# Reshaping a minibinder against a Lolliginicoccus SRPBCC protein

A leucine at the start of a target helix stands out at this site, ringed by side chains from the binder's first and third helices. The target is an SRPBCC family protein from Lolliginicoccus, and the 93-residue minibinder lies along a helical stretch rich in leucine, lysine and arginine. Every structure and every shift in binding described here is computed, not measured.

Target: MDITRHINAPVGRVWRIITDLDNAADVLDGITRIERLSGDGYEVGTRWRETRKMLGREASEEMWVTEVEAPHRTVVAAGHGSVSYETEFQLADSDGGTAVTMRFSARMPERRGLRKLADKAMVRLGTSLTRKAMEKDLYCIAREAEKTT

Starting binder: SDDDDDDDEEENKRATAEVFSKIRIMIDIVEELADDDKAILSELAKLKKAADVIENLDTDDEDLLIRLFEKRLDVAVRLLNKVLAKQAAKENQ

Predicted structure:
């Protein structure tokens, strides 16, 4: 699953906004709290707990950075139960602005029968909620990046 | 082919509970975000009744359970995506 948004700002500005965990709760309307668990910047192994208020519910996920290719690409991982999740940010220069693509994927263990259906139900719920969160996040990032100084 | 069905039966009960839990979460979100959309609320009521019937089934027929849950999961996800799209439109005004 992926979504793309054009942001009318340079790649470097968009990158700084996306990778600034300390200000994420101020920029991203969906995030209520960021708790750093390791690291003090944004590099491979940086780990945090992210709390979101989504649809009347608060939920927390532990996240960590698995790849950084500044200022164009980063991958963030999360896990819950037997399912692992990845979100990739890809930033490309686009006619004086930035095309940001977010890709979300889930990896399930191989199972069969009702156990496979349970994993599928969890992934489908998570994918629907993540799509909404990603769309809102890109809107907030664009709003911040396109601010007039 | 499966000789140790007692362990699988307990895991199937747990898996069934997990599927139902996820469908229930989707129902709760749809109910909260549907507002007064009569079409969504009508479909939600049907889904809630069907989920209740499945929850109270006393059957060991795994293939039947999978078919019933898969249909209800498909409906639940469709309704969830409808209300999430509506909510996103409101928040981005």
């Amino acid at each position: 699953m992926d979504i793309t948004r054009h942001i009318n700002a340079p790649v470097g500005r968009v990158w700084r906004i996306i990778t600034d965990l300390d200000n994420a709760a101020d920029v991203l309307d969906g995030i209520t709290r960021i708790e750093r668990l390791s690291g003090d910047g944004y590099e491979v192994g940086t780990r945090w707990r992210e709390t979101r208020k989504m649809l009347g519910r608060e939920a927390s996920e532990e996240m960590w950075v698995t790849e950084v290719e500044a200022p164009h690409r980063t991958v963030v991982a999360a896990g819950h139960g037997s399912v692992s999740y990845e979100t990739e940010f890809q930033l490309a220069d686009s006619d004086g602005g930035t095309a940001v693509t977010m890709r979300f994927s889930a990896r399930m263990p191989e199972r069969r029968g009702l156990r496979k259906l349970a994993d599928k139900a969890m992934v489908r719920l998570g994918t629907s909620l993540t799509r909404k969160a990603m769309e809102k996040d890109l809107y907030c990032i664009a709003r911040e990046a396109e601010k007039t100084t | 082919s499966d000789d140790d069905d007692d362990d699988d039966e307990e895991e199937n009960k747990r898996a069934t509970a997990e599927v139902f839990s996820k469908i229930r979460i989707m129902i709760d979100i749809v109910e909260e975000l549907a507002d007064d959309d009569k079409a969504i609320l009508s479909e939600l009521a049907k889904l809630k009744k069907a989920a209740d019937v499945i929850e109270n089934l006393d059957t060991d027929d795994e293939d039947l359970l999978i078919r019933l849950f898969e249909k209800r999961l498909d409906v639940a996800v469709r309704l969830l995506n409808k209300v999430l799209a509506k909510q996103a439109a409101k928040e981005n005004q």

All changes are in the binder, and each variant is built on the running best, initially this starting sequence.

## L84->S and E91->K

In helix 3, L84 rests against target S128 and K132, and E91 forms a salt bridge with K132. Predicted affinity after these changes falls below that of the running best, so neither is kept. Neither new residue holds a steady contact. Serine gives up hydrophobic surface and lysine reverses a complementary charge, so either could be responsible.

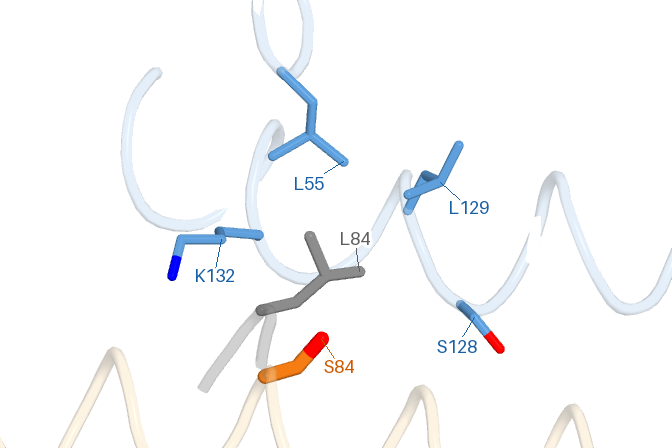
L84->S near target S128 and K132, with the old side chain gray, the new one orange and target residues blue. Each close-up shows one of several predicted models, with close polar atoms joined by dashes; the description keeps to bonds found in a majority of the models.

## N12->I and E70->M

N12 in helix 1 touches target L114, while E70 in helix 3 lies against target L117. The variant brings a predicted loss of affinity and is dropped. I12 only grazes L114, and M70 still meets L117. Extra hydrophobicity beside these leucines is apparently not enough, though the blame cannot be divided.

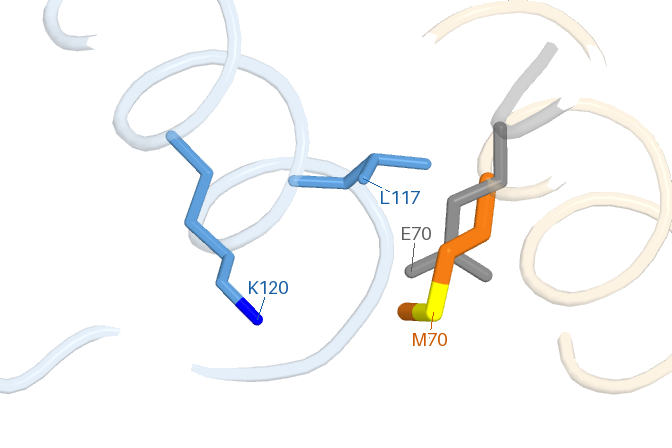
E70->M beside target L117 and K120.

## V77->T

V77, midway along helix 3, leans on target R124. The sequence containing threonine is predicted to bind about as tightly, and valine stays. T77 keeps the contact, probably because its branched shape resembles valine's.

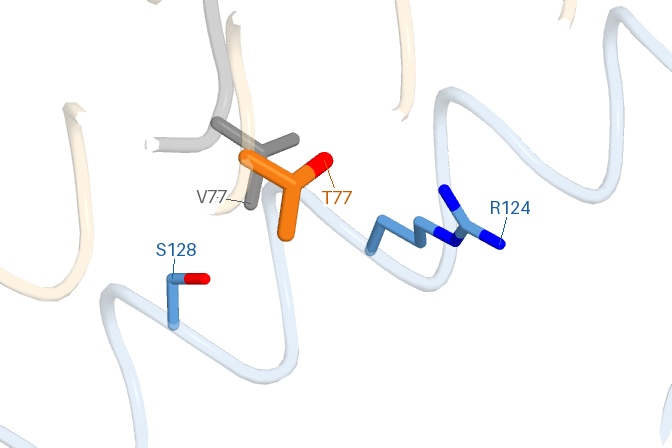
V77->T with target R124 and S128.

## A88->T

A88, late in helix 3, has no steady partner. In this variant, modelled binding is stronger than in the running best, and the change is carried forward. T88 brushes target K132 and E135. A larger, polar side chain may suit that charged pair, although such light contacts explain little.

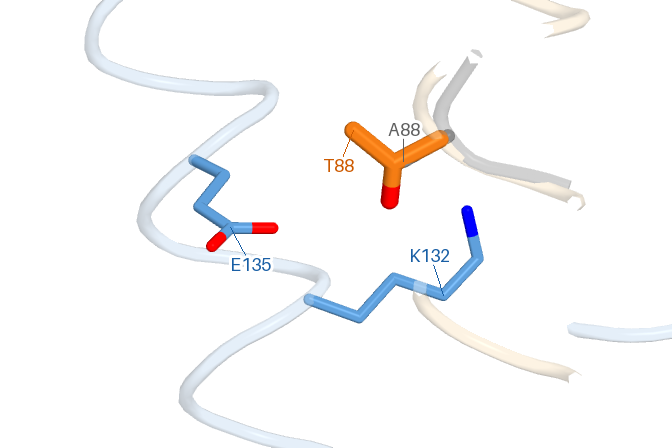
A88->T with target K132 and E135.

## V19->L

V19 in helix 1 sits against target L117 and A118. Introducing leucine is expected to lower binding, so valine remains. L19 reaches the same residues, but binder F69 loses target L117 and binder E70 loses a salt bridge to target K120. The longer side chain may wedge the neighbouring surfaces apart.

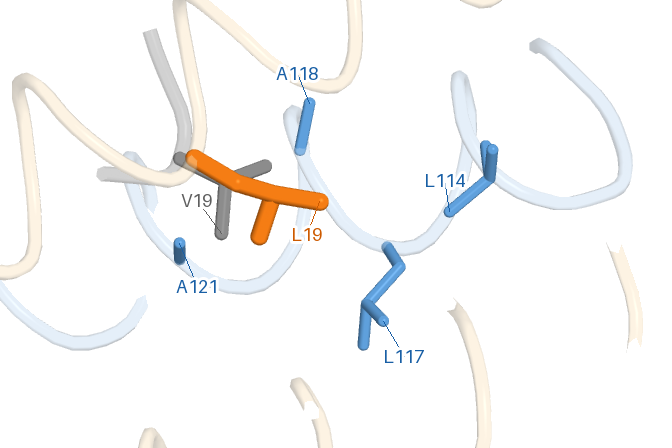
V19->L among target L114, L117, A118 and A121.

## E11->D and E18->D

These helix 1 glutamates touch target R115 and A118, respectively. With both shortened, the running best is matched in the prediction and stays in place. Both contacts fade, while binder K22 meets target L125 and binder T88 hydrogen bonds to target E135. Either the faded contacts matter little or the new ones compensate.

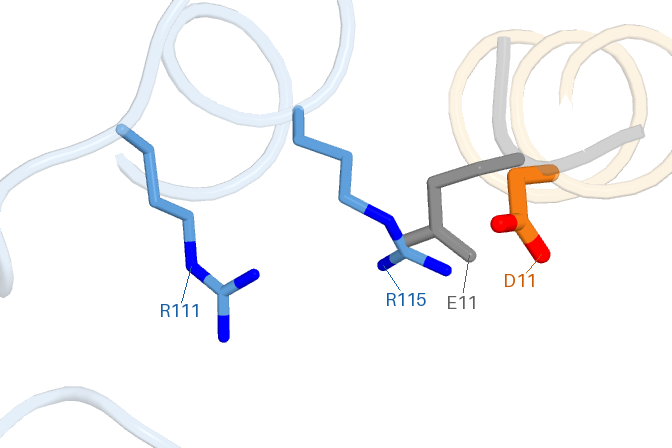
E11->D with target R111 and R115.

## D8->L and L73->N

D8, early in helix 1, skims target R115, and L73 in helix 3 lies across target A121 and R124. Computed affinity stands below that of the running best, and the pair is discarded. L8 finds no steady partner, N73 retains only A121, and binder E11 slips off R115. Putting a polar amide in a hydrophobic contact is a plausible cost, but so is removing an acid near R115.

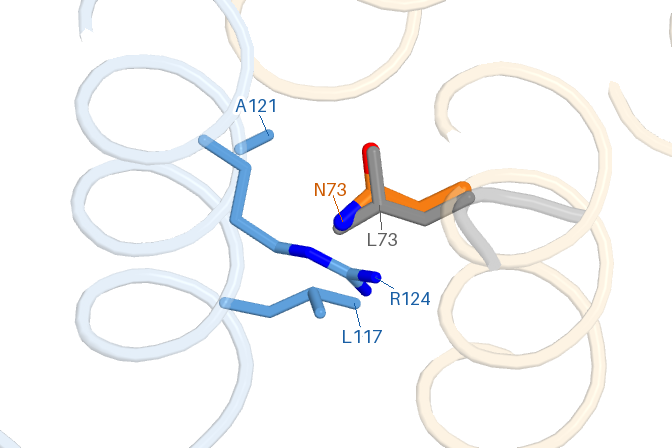
L73->N with target L117, A121 and R124.

## N12->W

N12 borders target L114. Tryptophan gives predicted parity and is not adopted. W12 also touches L114, while target R115 trades its contact with binder E11 for a salt bridge with binder E18. There seems to be room for bulk here, but no reward for it.

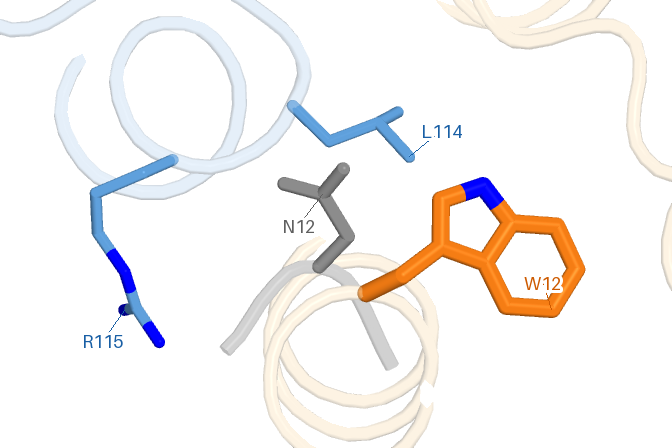
N12->W beside target L114 and R115.

## A15->V and I66->N

A15 in helix 1 nestles against target L114 and R115, and I66 in helix 3 covers target G113 and L114. The new sequence is predicted to bind more loosely and is set aside. V15 keeps alanine's partners, but N66 makes only glancing contact with target G113, L114 and L117. Lost hydrophobic cover is a likely cause, and crowding by valine could contribute.

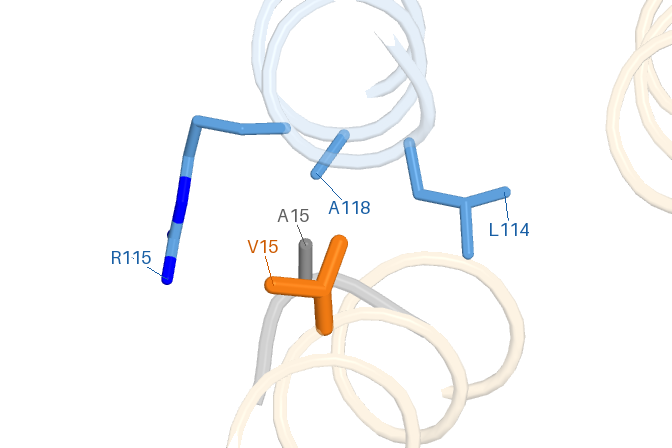
A15->V with target L114, R115 and A118.

## E11->D

E11, which lies against target R115, now changes alone. Modelled binding is about as strong as in the running best, which keeps its glutamate. D11 hardly reaches R115, again suggesting that close contact there is dispensable. The bridge from binder E70 to target K120 also disappears without evident cost.

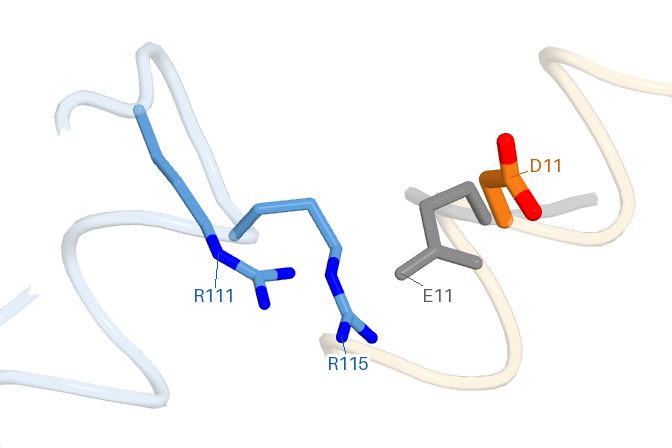
E11->D near target R111 and R115.

## E32->Q and Q87->D

E32 in helix 1 grazes the target loop residue L55, and Q87 in helix 3 rests on target K132. With these changes, the running best is outperformed in the prediction, and both are carried forward. Q32 still only brushes L55, whereas D87 adds a salt bridge to its contact with K132. That charge pair is the most visible explanation, although the variant does not isolate it.

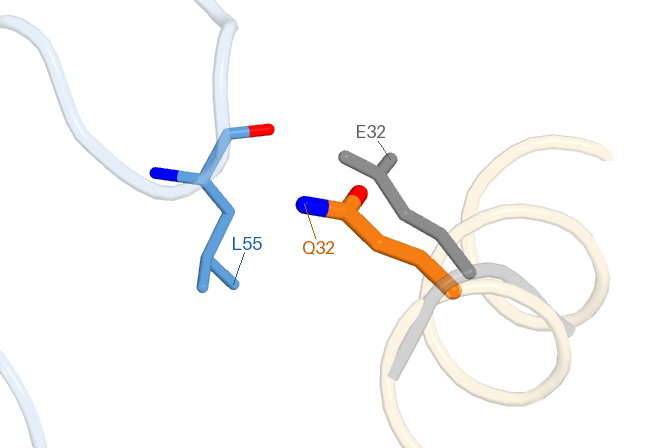
E32->Q beside target L55.

## I25->Y and F69->L

I25 in helix 1 touches target L125, and F69 in helix 3 spans target L114 and L117. Predicted affinity rises above that of the running best, so both changes stay. Y25 keeps L125 and extends to R57 on a target strand, while L69 holds only L117. Binder I29 and L73 lose target L55 and R124, respectively. An aromatic ring against arginine may outweigh those losses, or the smaller L69 may ease the fit.

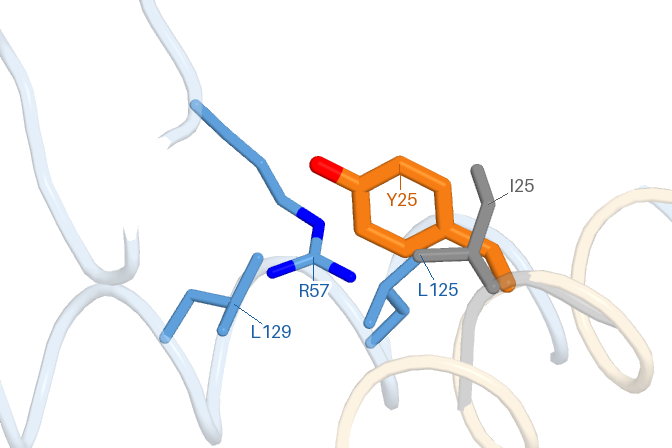
I25->Y with target R57, L125 and L129.

## Y25->I and D87->Q

Y25 spans target R57 and L125, and D87 pairs with target K132. Restoring the original residues gives a predicted loss, so Y25 and D87 remain. I25 no longer reaches R57, Q87 touches K132 without a salt bridge, and binder Q32 loses its hold on target L55 and R57. A new bridge from binder D28 to R57 apparently cannot compensate. This supports tyrosine, aspartate or both.

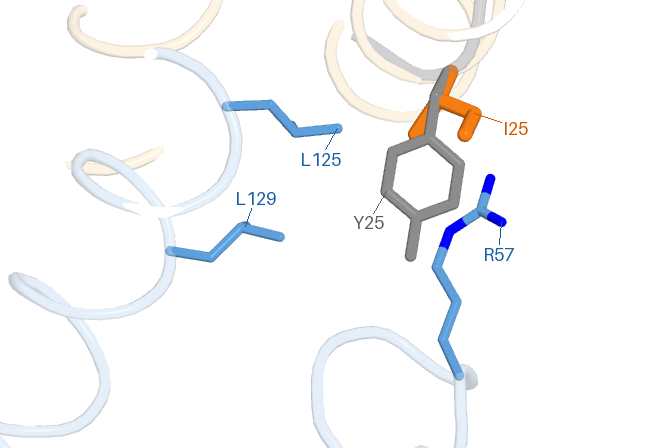
Y25->I with target R57, L125 and L129.

## L69->F and T88->V

L69 touches target L117, and T88 now hydrogen bonds to target K132 and E135. In this variant, computed binding is weaker, and the running best stands. F69 regains target L114, while V88 touches K132 and E135 without hydrogen bonds. Valine is nearly threonine's shape, so the missing hydroxyl is a reasonable suspect, though phenylalanine may share the blame.

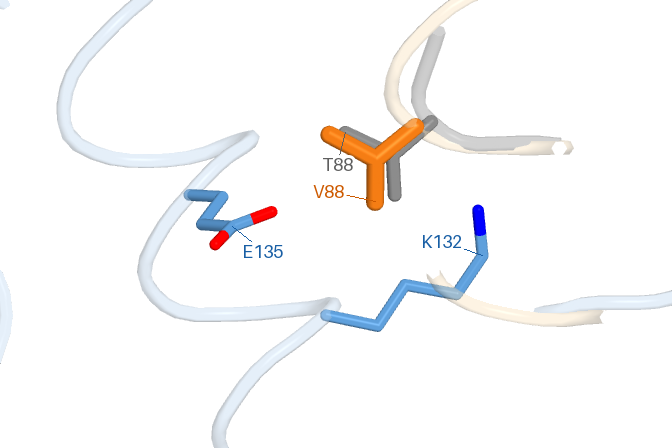
T88->V with target K132 and E135.

## L80->N and N81->R

Both helix 3 residues meet target S128, L80 by packing and N81 through a hydrogen bond. Introducing the pair is expected to lower binding, and neither is kept. N80 scarcely reaches S128, and R81 gives up the hydrogen bond and lies near target R131. Charge repulsion and a looser grip on the serine could both contribute.

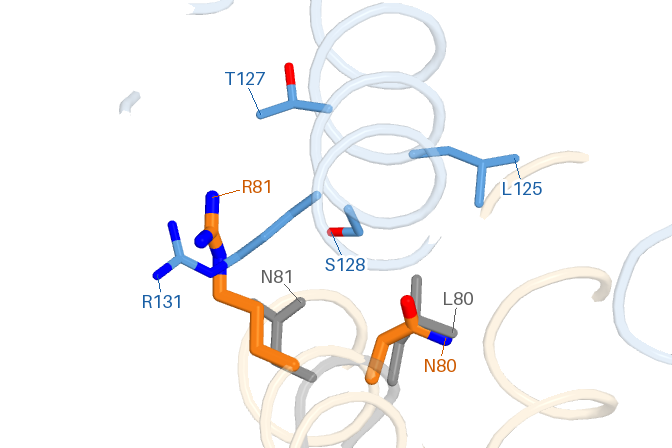
L80->N and N81->R with target L125, T127, S128 and R131.

## A15->E and V77->Q

A15 sits against target L114 and R115, and V77 against target R124. Set against this variant, the running best remains the better predicted binder and is retained. The new residues keep those partners, and Q77 even adds a hydrogen bond to target S128. The contacts do not explain the loss, though burying longer polar side chains may be costly.

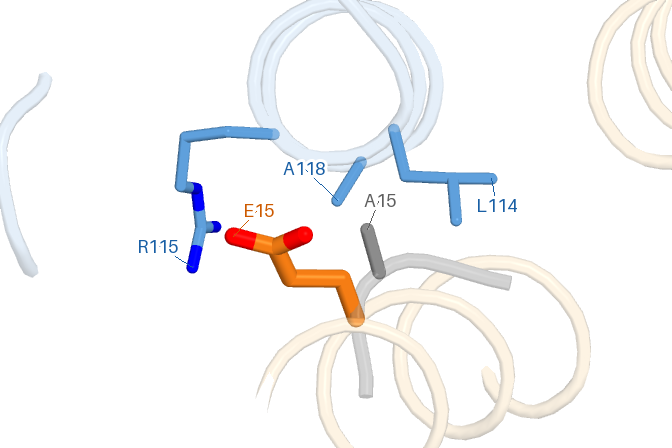
A15->E with target L114, R115 and A118.

## I25->Y, E32->Q, F69->L, Q87->D and A88->T together

The overall best design carries these changes. It is predicted to bind far better than the start, and its interface is modelled with confidence.

Final binder: SDDDDDDDEEENKRATAEVFSKIRYMIDIVEQLADDDKAILSELAKLKKAADVIENLDTDDEDLLIRLLEKRLDVAVRLLNKVLAKDTAKENQ

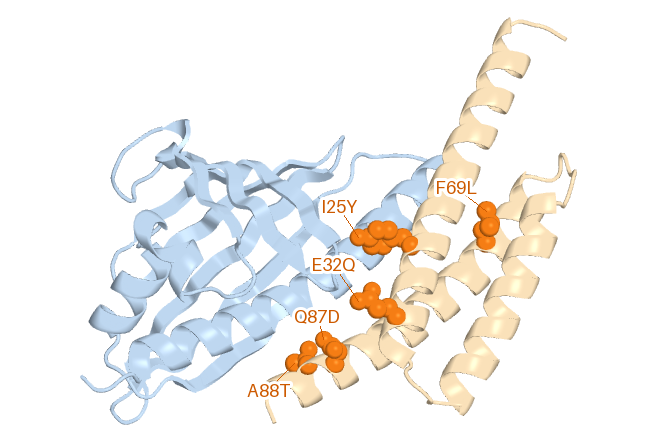
The final complex, with the target pale blue, the binder pale orange and side chains that differ from the start as orange spheres.

## What this target wants from a binder

Along target L114 to L125, the predictions favor a closely fitted, largely hydrophobic binder face: small A15, compact V19, and aliphatic I66, L69 and L73. Binder position 77 accepts valine or threonine, and position 11 either acid. Target S128 is best served by binder L80, L84 and the hydrogen-bonding N81.

At the edges, the favored design sets binder Y25 against target R57 and L125, with binder Q32 hydrogen bonding to R57 and the backbone of target L55. Binder D87, T88 and E91 offer acids and a hydroxyl to the patch formed by target K132, E135 and K136. Of the retained changes, only A88->T shows its predicted benefit in isolation.

The predictions disfavor enlarging binder V19 to leucine. Less certainly, since the changes come in pairs, they also disfavor bulk at binder position 15, polar replacements at 66, 73, 80 and 84, and positive charge at 81 or 91, where the target is already basic.